The target is a bacterial thiol-disulfide oxidoreductase.

Target sequence: MTAQLHVVFDGNCGFCTRAVGWAQKLDRGHRVELHASQVPGVLDRFGVTPEQADAAVWAVREEWGVGGHAVGGAHAVAVVLDTALGIHVTERVYGLPLIGRALEAAYRWVAEHRRHFPGVTPWCEQHPGQCGPGH

Starting minibinder sequence: SEELEDAAKDAPGGNVYFYIGFLFGADMLADLARERGDRELLARLRRLVESVLEEERPVMSRRMRRIFEEHIEELAQ

The two are predicted to dock like this:
Amino acid sequence: MTAQLHVVFDGNCGFCTRAVGWAQKLDRGHRVELHASQVPGVLDRFGVTPEQADAAVWAVREEWGVGGHAVGGAHAVAVVLDTALGIHVTERVYGLPLIGRALEAAYRWVAEHRRHFPGVTPWCEQHPGQCGPGH
Amino acid sequence: SEELEDAAKDAPGGNVYFYIGFLFGADMLADLARERGDRELLARLRRLVESVLEEERPVMSRRMRRIFEEHIEELAQ
Repeated sequence: MTAQLHVVFDGNCGFCTRAVGWAQKLDRGHRVELHASQVPGVLDRFGVTPEQADAAVWAVREEWGVGGHAVGGAHAVAVVLDTALGIHVTERVYGLPLIGRALEAAYRWVAEHRRHFPGVTPWCEQHPGQCGPGH
Repeated sequence: SEELEDAAKDAPGGNVYFYIGFLFGADMLADLARERGDRELLARLRRLVESVLEEERPVMSRRMRRIFEEHIEELAQ
């Protein structure tokens, strides 16, 4: 079937590329479509600023329409896991006040230190013709 | 029915979140070990992943078992 969720990630980050690769391993129903933020038009299509893309991963549900309501950070991770696994619980757990805050704090720590984590070959190196010259 | 029982093992209330987090962390440590040439750490990681697979196999979905098995093979390289 067609993709239900679009994920915008940093295609020049090997750690980030590893993380979205795990989402694909889980995504048995092919519900998740990946988009490197360095591909021309991706940020505009999904309404994500360059600053937002540098700070976090973003998820946009197909039902929200393009250019709409992207969720980022740990919220995005919760949505990706639900979509890949075909469940509806992770985002509800994220929505609990103390749990959501704790998950976002953990996400921020990981995101701030992501350049120190070992990664795979960055997505844009794997697909050099798709990323724009400004990467 | 077999498909429904297998899918339920990845449903909320199962251990699927632990498995995902565990393998993601092991994947990162394995790459760090390879970067440093630390073959003993790779061997320890492989044994750890194998032990979790063996212990959890009866309640683990076929999808998750396959992912564990692939990871174990990668750790042997």

All structures and binding outcomes described here are computed predictions, and none has been measured.

## Candidate 1: positions 31 and 63

The binder's replacements are Asp31His in helix 2 and Arg63Asp in helix 4. Asp31 forms a salt bridge with target Arg18, while Arg63 lies against target Arg28 and hydrogen-bonds to the backbone of target Leu26.

Against the starting design, predicted binding is weaker. The candidate cannot be placed reliably on the target and is dropped. Aspartate cannot donate arginine's hydrogen bond, which may matter, but either replacement could be responsible.

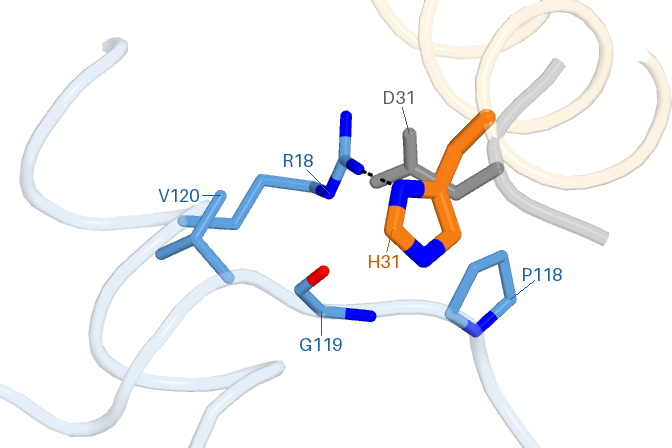
Asp31His near target Arg18 and Pro118, with the old side chain gray, the new one orange and target residues blue. In every panel, a dashed line is a polar contact in that particular model; the description keeps to bonds found in a majority of the models.

## Candidate 2: positions 19, 53 and 67

Tyr19Ala and Leu53Tyr alter residues with no steady target contact. Ile67Val shortens a helix 4 side chain resting on target Trp22.

Together they render the binder less potent in the prediction and are discarded. No dependable binding arrangement emerges, so the contacts cannot identify the cause.

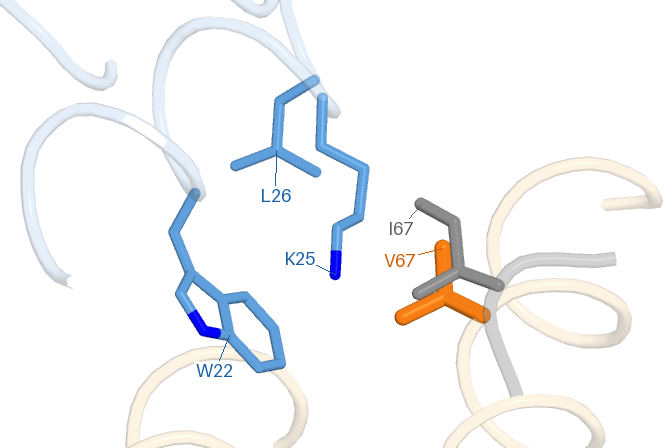
Ile67Val beside target Trp22, Lys25 and Leu26.

## Candidate 3: positions 28 and 67

Met28Gln changes a helix 2 residue nestled against target Phe15, Arg18 and Pro118. Ile67Glu puts a charge where isoleucine meets target Trp22.

Put simply, this binder is expected to stick less tightly, and the starting design stays. The modelled placement is uncertain. Both replacements bring polar groups into largely nonpolar contacts, where shedding water is probably costly.

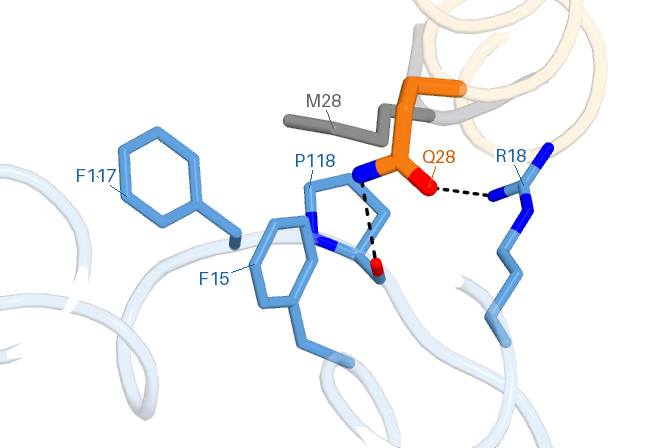
Met28Gln among target Phe15, Arg18, Phe117 and Pro118.

## Candidate 4: positions 17, 28 and 64

This candidate combines Tyr17Thr, Met28Tyr and Met64Val. Tyr17, in helix 2, contacts target Leu81 and hydrogen-bonds to target Thr90. Met28 sits by target Phe15 and Pro118, and Met64 grazes target Leu26.

The computed call is that binding is down, and the set is dropped. There is no trustworthy complex to inspect. Threonine may fall short of tyrosine's partners, or a ring at position 28 may crowd its neighbors.

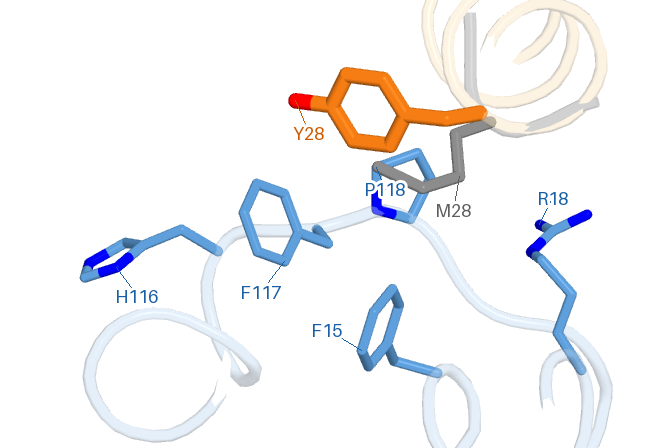
Met28Tyr, overlaid on the earlier design's pose, near target Phe15, Arg18 and Pro118.

## Candidate 5: positions 17, 27 and 31

Tyr17Glu puts an acid beside target Leu81. Asp27Asn and Asp31Arg replace the helix 2 acids that pair with target Arg18; Asp27 also hydrogen-bonds to target Trp22.

Compared with the starting design, modelled binding is weaker, so nothing is kept. The binder finds no clear orientation. Plausibly, its Arg31 repels target Arg18, or glutamate suits the leucine contact poorly.

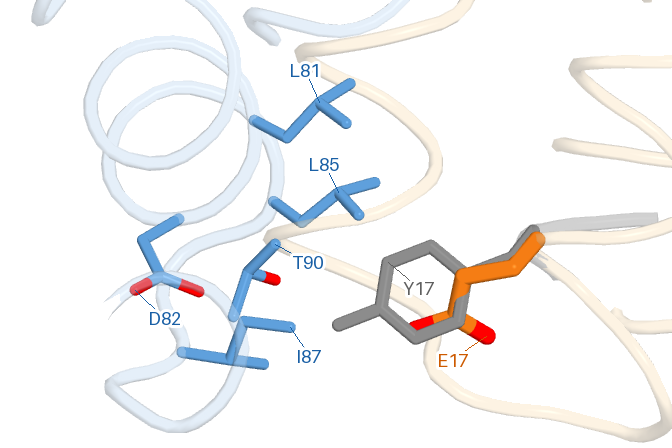
Tyr17Glu, overlaid on the earlier design's pose, near target Leu81, Asp82 and Thr90.

## Candidate 6: positions 17 and 23

Tyr17Val removes the ring that meets target Leu81 and Thr90. Leu23Asn, also in helix 2, replaces a leucine lying against target Trp22.

The pair is predicted to render the binder less potent and is set aside. With the binding geometry unresolved, lost nonpolar contact at either site is a reasonable guess.

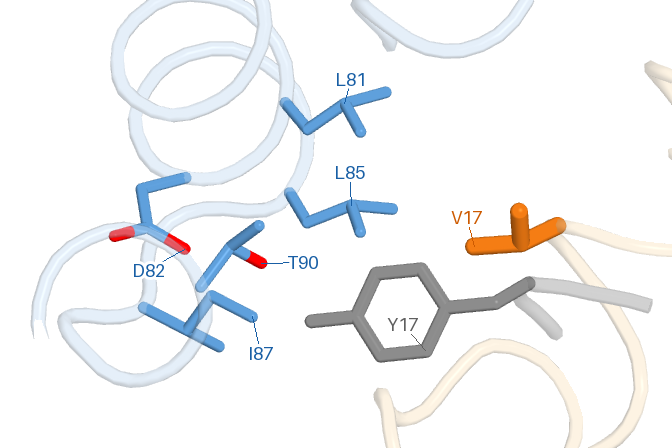
Tyr17Val near target Leu81, Leu85, Ile87 and Thr90.

## Candidate 7: positions 1, 6 and 8

Ser1Asp changes the binder's N-terminus, and Asp6Glu and Ala8Phe change helix 1. None of the old residues consistently touches the target.

In short, the binder is predicted to stick less tightly, and the starting design stands. No reliable complex results, which the contacts do not explain. The starting interface may be easily unsettled, a reason for caution about the preceding explanations.

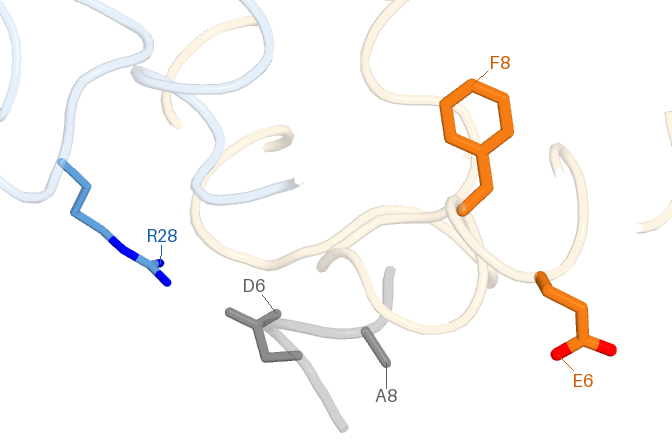
Ala8Phe and Asp6Glu, overlaid on the earlier design's pose, with target Arg28.

## Candidate 8: positions 67 and 71

Ile67Val and His71Phe both fall in helix 4. Ile67 rests on target Trp22, which His71 only brushes.

Here the call is that predicted binding is far up, making this the best design so far. Phe71 lies against target Trp22, while Val67 just skims that ring and target Lys25. Phenylalanine probably offers tryptophan a better nonpolar partner than histidine does. Ile67Val also appears in candidate 2, but neither replacement is tested alone, so the credit belongs to the pair.

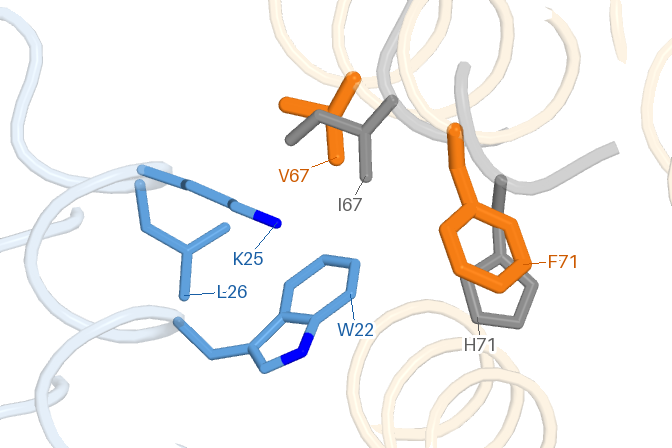
Ile67Val and His71Phe beside target Trp22, Lys25 and Leu26.

## Candidate 9: positions 24 and 27

Phe24Tyr adds a hydroxyl to a helix 2 ring surrounded by target Phe15, Arg18, Ala19 and Trp22. Asp27Ala removes the carboxylate that engages target Arg18 and Trp22.

Against the best design so far, predicted binding is far weaker, and both are rejected. The binder no longer has a well-defined position. Burying a hydroxyl, losing the aspartate's polar bonds, or both could account for this.

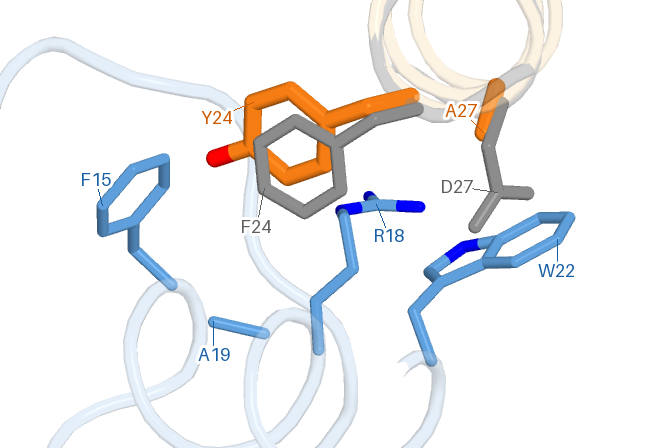
Phe24Tyr and Asp27Ala, overlaid on the earlier design's pose, with target Phe15, Arg18, Ala19 and Trp22.

## Candidate 10: positions 4 and 67

Leu4Ala trims a helix 1 residue with no lasting target contact. Val67Leu enlarges the side chain that skims target Trp22 and Lys25.

These render the binder more potent in the prediction, and both carry forward. Leu67 settles against target Lys25, while Ala4 still has no steady partner. Binder Asp27 now packs against target Arg18, and binder Arg63 hydrogen-bonds to the target backbone at Leu26 and Ala84. Leucine's longer reach may seat helix 4 better.

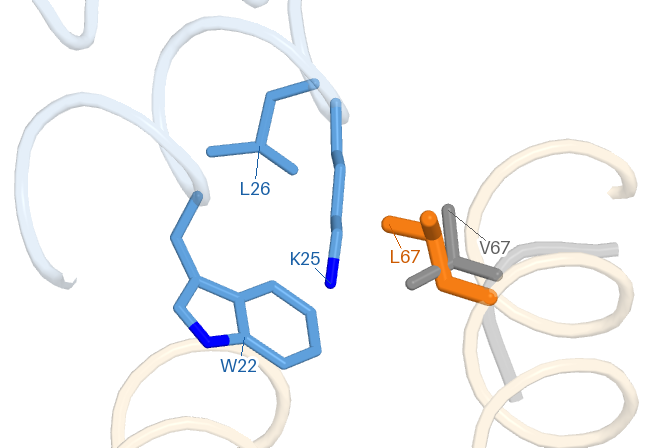
Val67Leu beside target Trp22, Lys25 and Leu26.

## Candidate 11: positions 66 and 67

Arg66Asp reverses a helix 4 charge lying against the similarly charged target Arg28. Leu67Tyr places a ring where leucine meets target Lys25.

Put simply, the binder is expected to stick far less tightly, so neither is retained. No convincing complex is modelled. An acid near target Arg28 looks favorable on paper, so tyrosine's bulk is a plausible cause, though the effects cannot be separated.

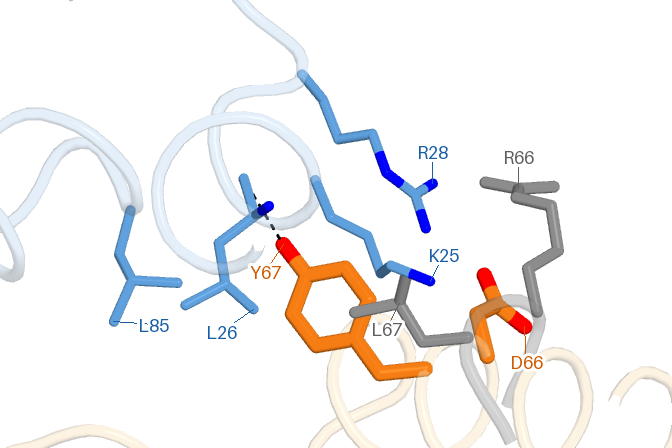
Leu67Tyr and Arg66Asp near target Lys25, Leu26, Arg28 and Leu85.

## Candidate 12: positions 31, 50 and 55

Asp31Ser replaces a salt-bridge partner of target Arg18. Glu50Ile and Glu55Arg change helix 3 residues with no regular target contact.

The computed call is that binding is up, and this becomes the best design so far. Ser31 hydrogen-bonds to target Arg18, suggesting that a charge is unnecessary here. Elsewhere, binder Leu32 reaches target Pro118, binder Leu67 meets target Leu26, and binder Glu70 forms a salt bridge with target Arg28. Ile50 and Arg55 remain outside the interface but could contribute indirectly.

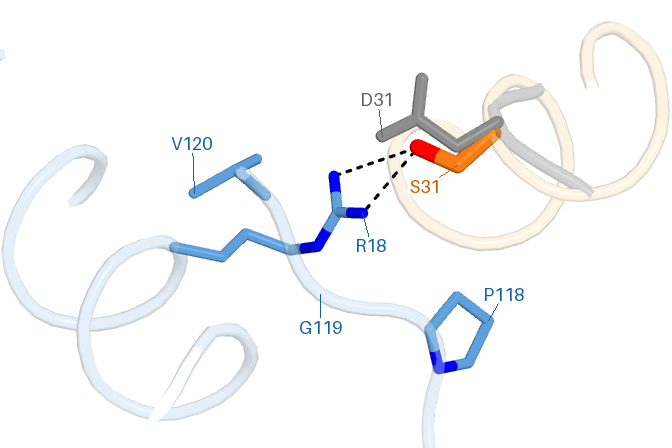
Ser31 replacing Asp31 near target Arg18 and Pro118.

## Candidate 13: positions 23 and 71

Leu23Met and Phe71Val both alter side chains that rest on target Trp22.

Against the best design so far, predicted binding is about equivalent, and the pair is not adopted. Met23 and Val71 both keep the tryptophan contact, although binder Leu67 loses target Leu26. At this stage, nonpolar character seems to matter more than an aromatic ring at position 71.

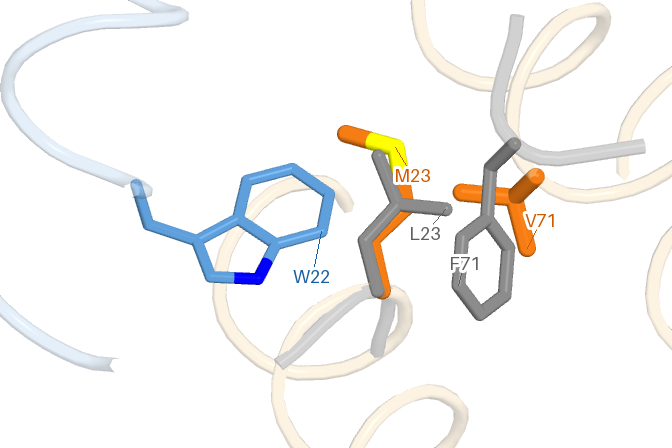
Leu23Met and Phe71Val around target Trp22.

## Candidate 14: positions 17 and 74

Tyr17Phe deletes the hydroxyl that bonds to target Thr90. Glu74Lys reverses a helix 4 charge in glancing contact with target Lys25.

The replacements are predicted to render the binder less potent and are dropped. Phe17 still lies against target Leu81 and Thr90, but without the hydrogen bond. Lys74 makes no steady contact, and binder Glu70 loses its bridge to target Arg28. Either the missing hydroxyl or added positive charge near a basic surface could be responsible.

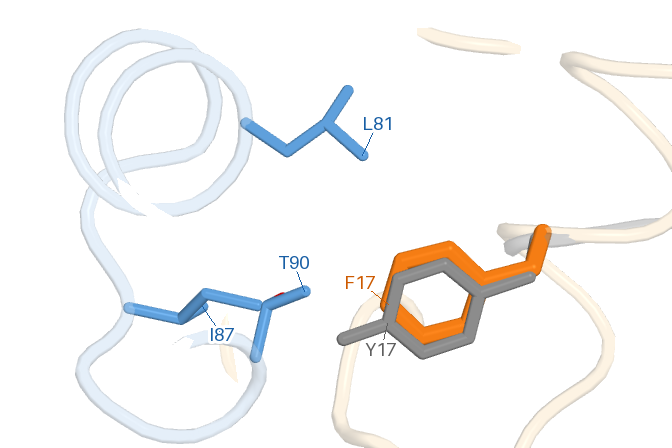
Tyr17Phe beside target Leu81, Ile87 and Thr90.

## Candidate 15: positions 12 and 67

Pro12Ala changes a loop residue touching target Val89. Leu67Ile reshapes the side chain that spans target Lys25 and Leu26.

In short, the binder is predicted to stick much as before, and the best design so far is unchanged. Ala12 loses the loop contact, and Ile67 keeps only target Leu26. Binder Val16 leaves target Leu85, and binder Arg63 loses its bond to target Ala84. A new contact between binder Ala11 and target Ile87 may partly compensate.

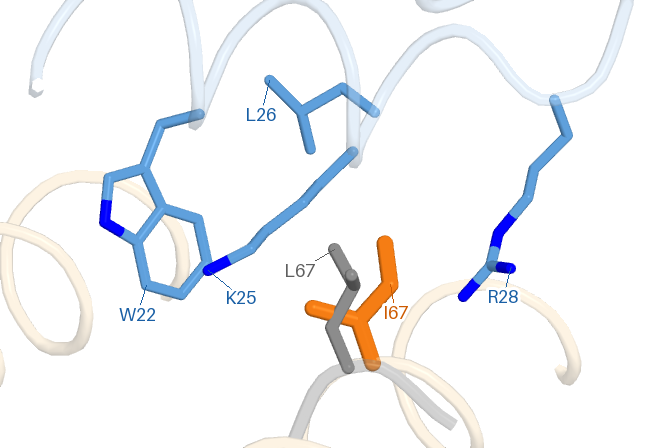
Leu67Ile near target Trp22, Lys25, Leu26 and Arg28.

## Candidate 16: positions 27 and 63

Asp27Tyr replaces the acid bonded to target Arg18 and Trp22. Arg63Glu replaces the arginine that now hydrogen-bonds to the target backbone at Ala84 and Leu85.

The call for this pair is that predicted binding is far down, and it is rejected. The binder's placement becomes unreliable. Tyrosine cannot form the salt bridge and glutamate cannot donate to backbone carbonyls, so either may remove an anchor.

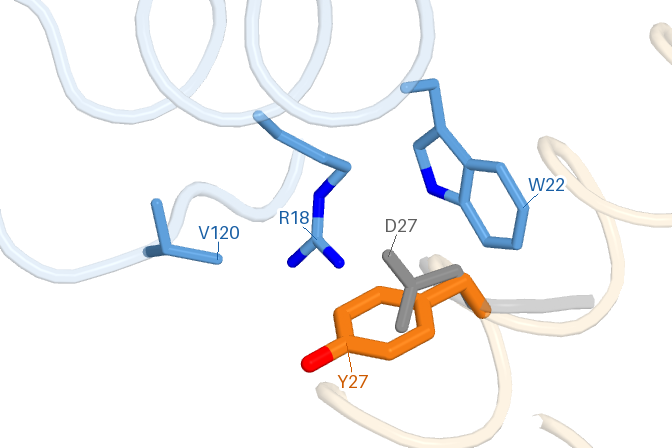
Asp27Tyr, overlaid on the earlier design's pose, near target Arg18, Trp22 and Val120.

## Candidate 17: positions 7, 66 and 70

The replacements are Ala7Val, Arg66Val and Glu70Lys. Ala7, in helix 1, lightly touches target Leu85, Gly86 and Ile87. In helix 4, Arg66 grazes target Arg28, with which Glu70 forms a salt bridge.

Relative to the best design so far, modelled binding is weaker, and none is kept. Val7 contacts target Gly86, but Val66 and Lys70 have no steady partners. Binder Asp6 pairs with target Arg28 instead, while binder Tyr17 and Leu67 lose target Leu81 and Leu26, respectively. Charge repulsion or looser packing may explain the decline.

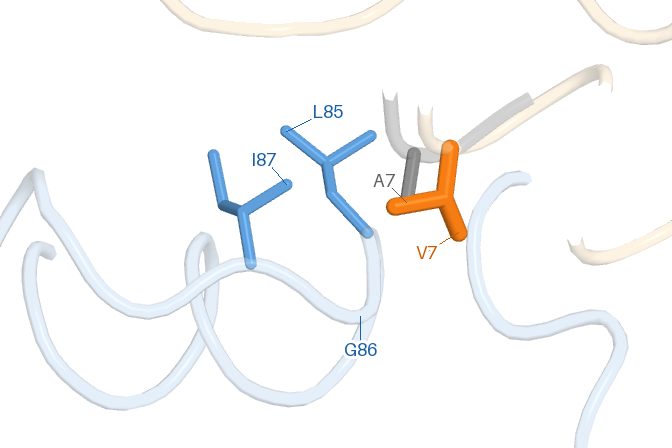
Ala7Val beside target Leu85, Gly86 and Ile87.

## Candidate 18: positions 53 and 70

Leu53Tyr changes a helix 3 residue outside the interface. Glu70Asp shortens the acid paired with target Arg28.

The pair renders the binder neither clearly more nor less potent in the prediction and is not carried forward. Neither new residue steadily contacts the target, and binder Tyr17 and Leu32 lose target Leu81 and Pro118, respectively. Binder Glu2 and Asp6 now bridge to target Arg28, suggesting that other acids can stand in for Glu70.

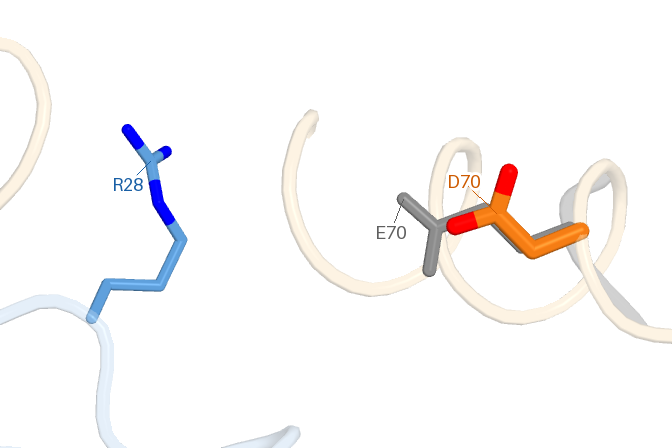
Glu70Asp with target Arg28.

## The final design and what the target wants

The best design overall is candidate 12, with a confidently modelled interface and far stronger predicted binding than the start. It carries Leu4Ala, Asp31Ser, Glu50Ile, Glu55Arg, Ile67Leu and His71Phe.

Final sequence: SEEAEDAAKDAPGGNVYFYIGFLFGADMLASLARERGDRELLARLRRLVISVLERERPVMSRRMRRLFEEFIEELAQ

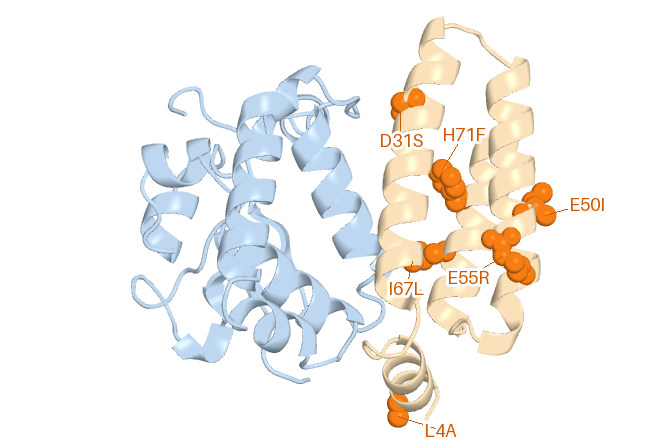
The whole final complex, with the target pale blue, the binder pale orange and side chains that differ from the start as orange spheres.

The predictions favor a nonpolar face on binder helix 2. Ile20 meets target Leu26, while binder Leu23, Phe24, Met28 and Leu32 cover the target surface around Trp22, Phe15 and Pro118. Polar groups complete this face: aspartate at 27 for target Arg18 and Trp22, a small hydrogen-bonding residue at 31 for target Arg18, and tyrosine at 17 for target Thr90.

On helix 4, they favor arginine at 63 to bond with the target backbone, leucine or isoleucine at 67 against target Leu26, and phenylalanine or valine at 71 against target Trp22. An acid within reach of target Arg28 also appears useful.

The predictions argue against polar residues at binder positions 23 and 28, tyrosine at 24, 28 or 67, glutamate at 67, lysine at 70 or 74, and giving up Tyr17, Asp27 or Arg63. Because every candidate combines replacements, each of these single-position preferences remains an inference.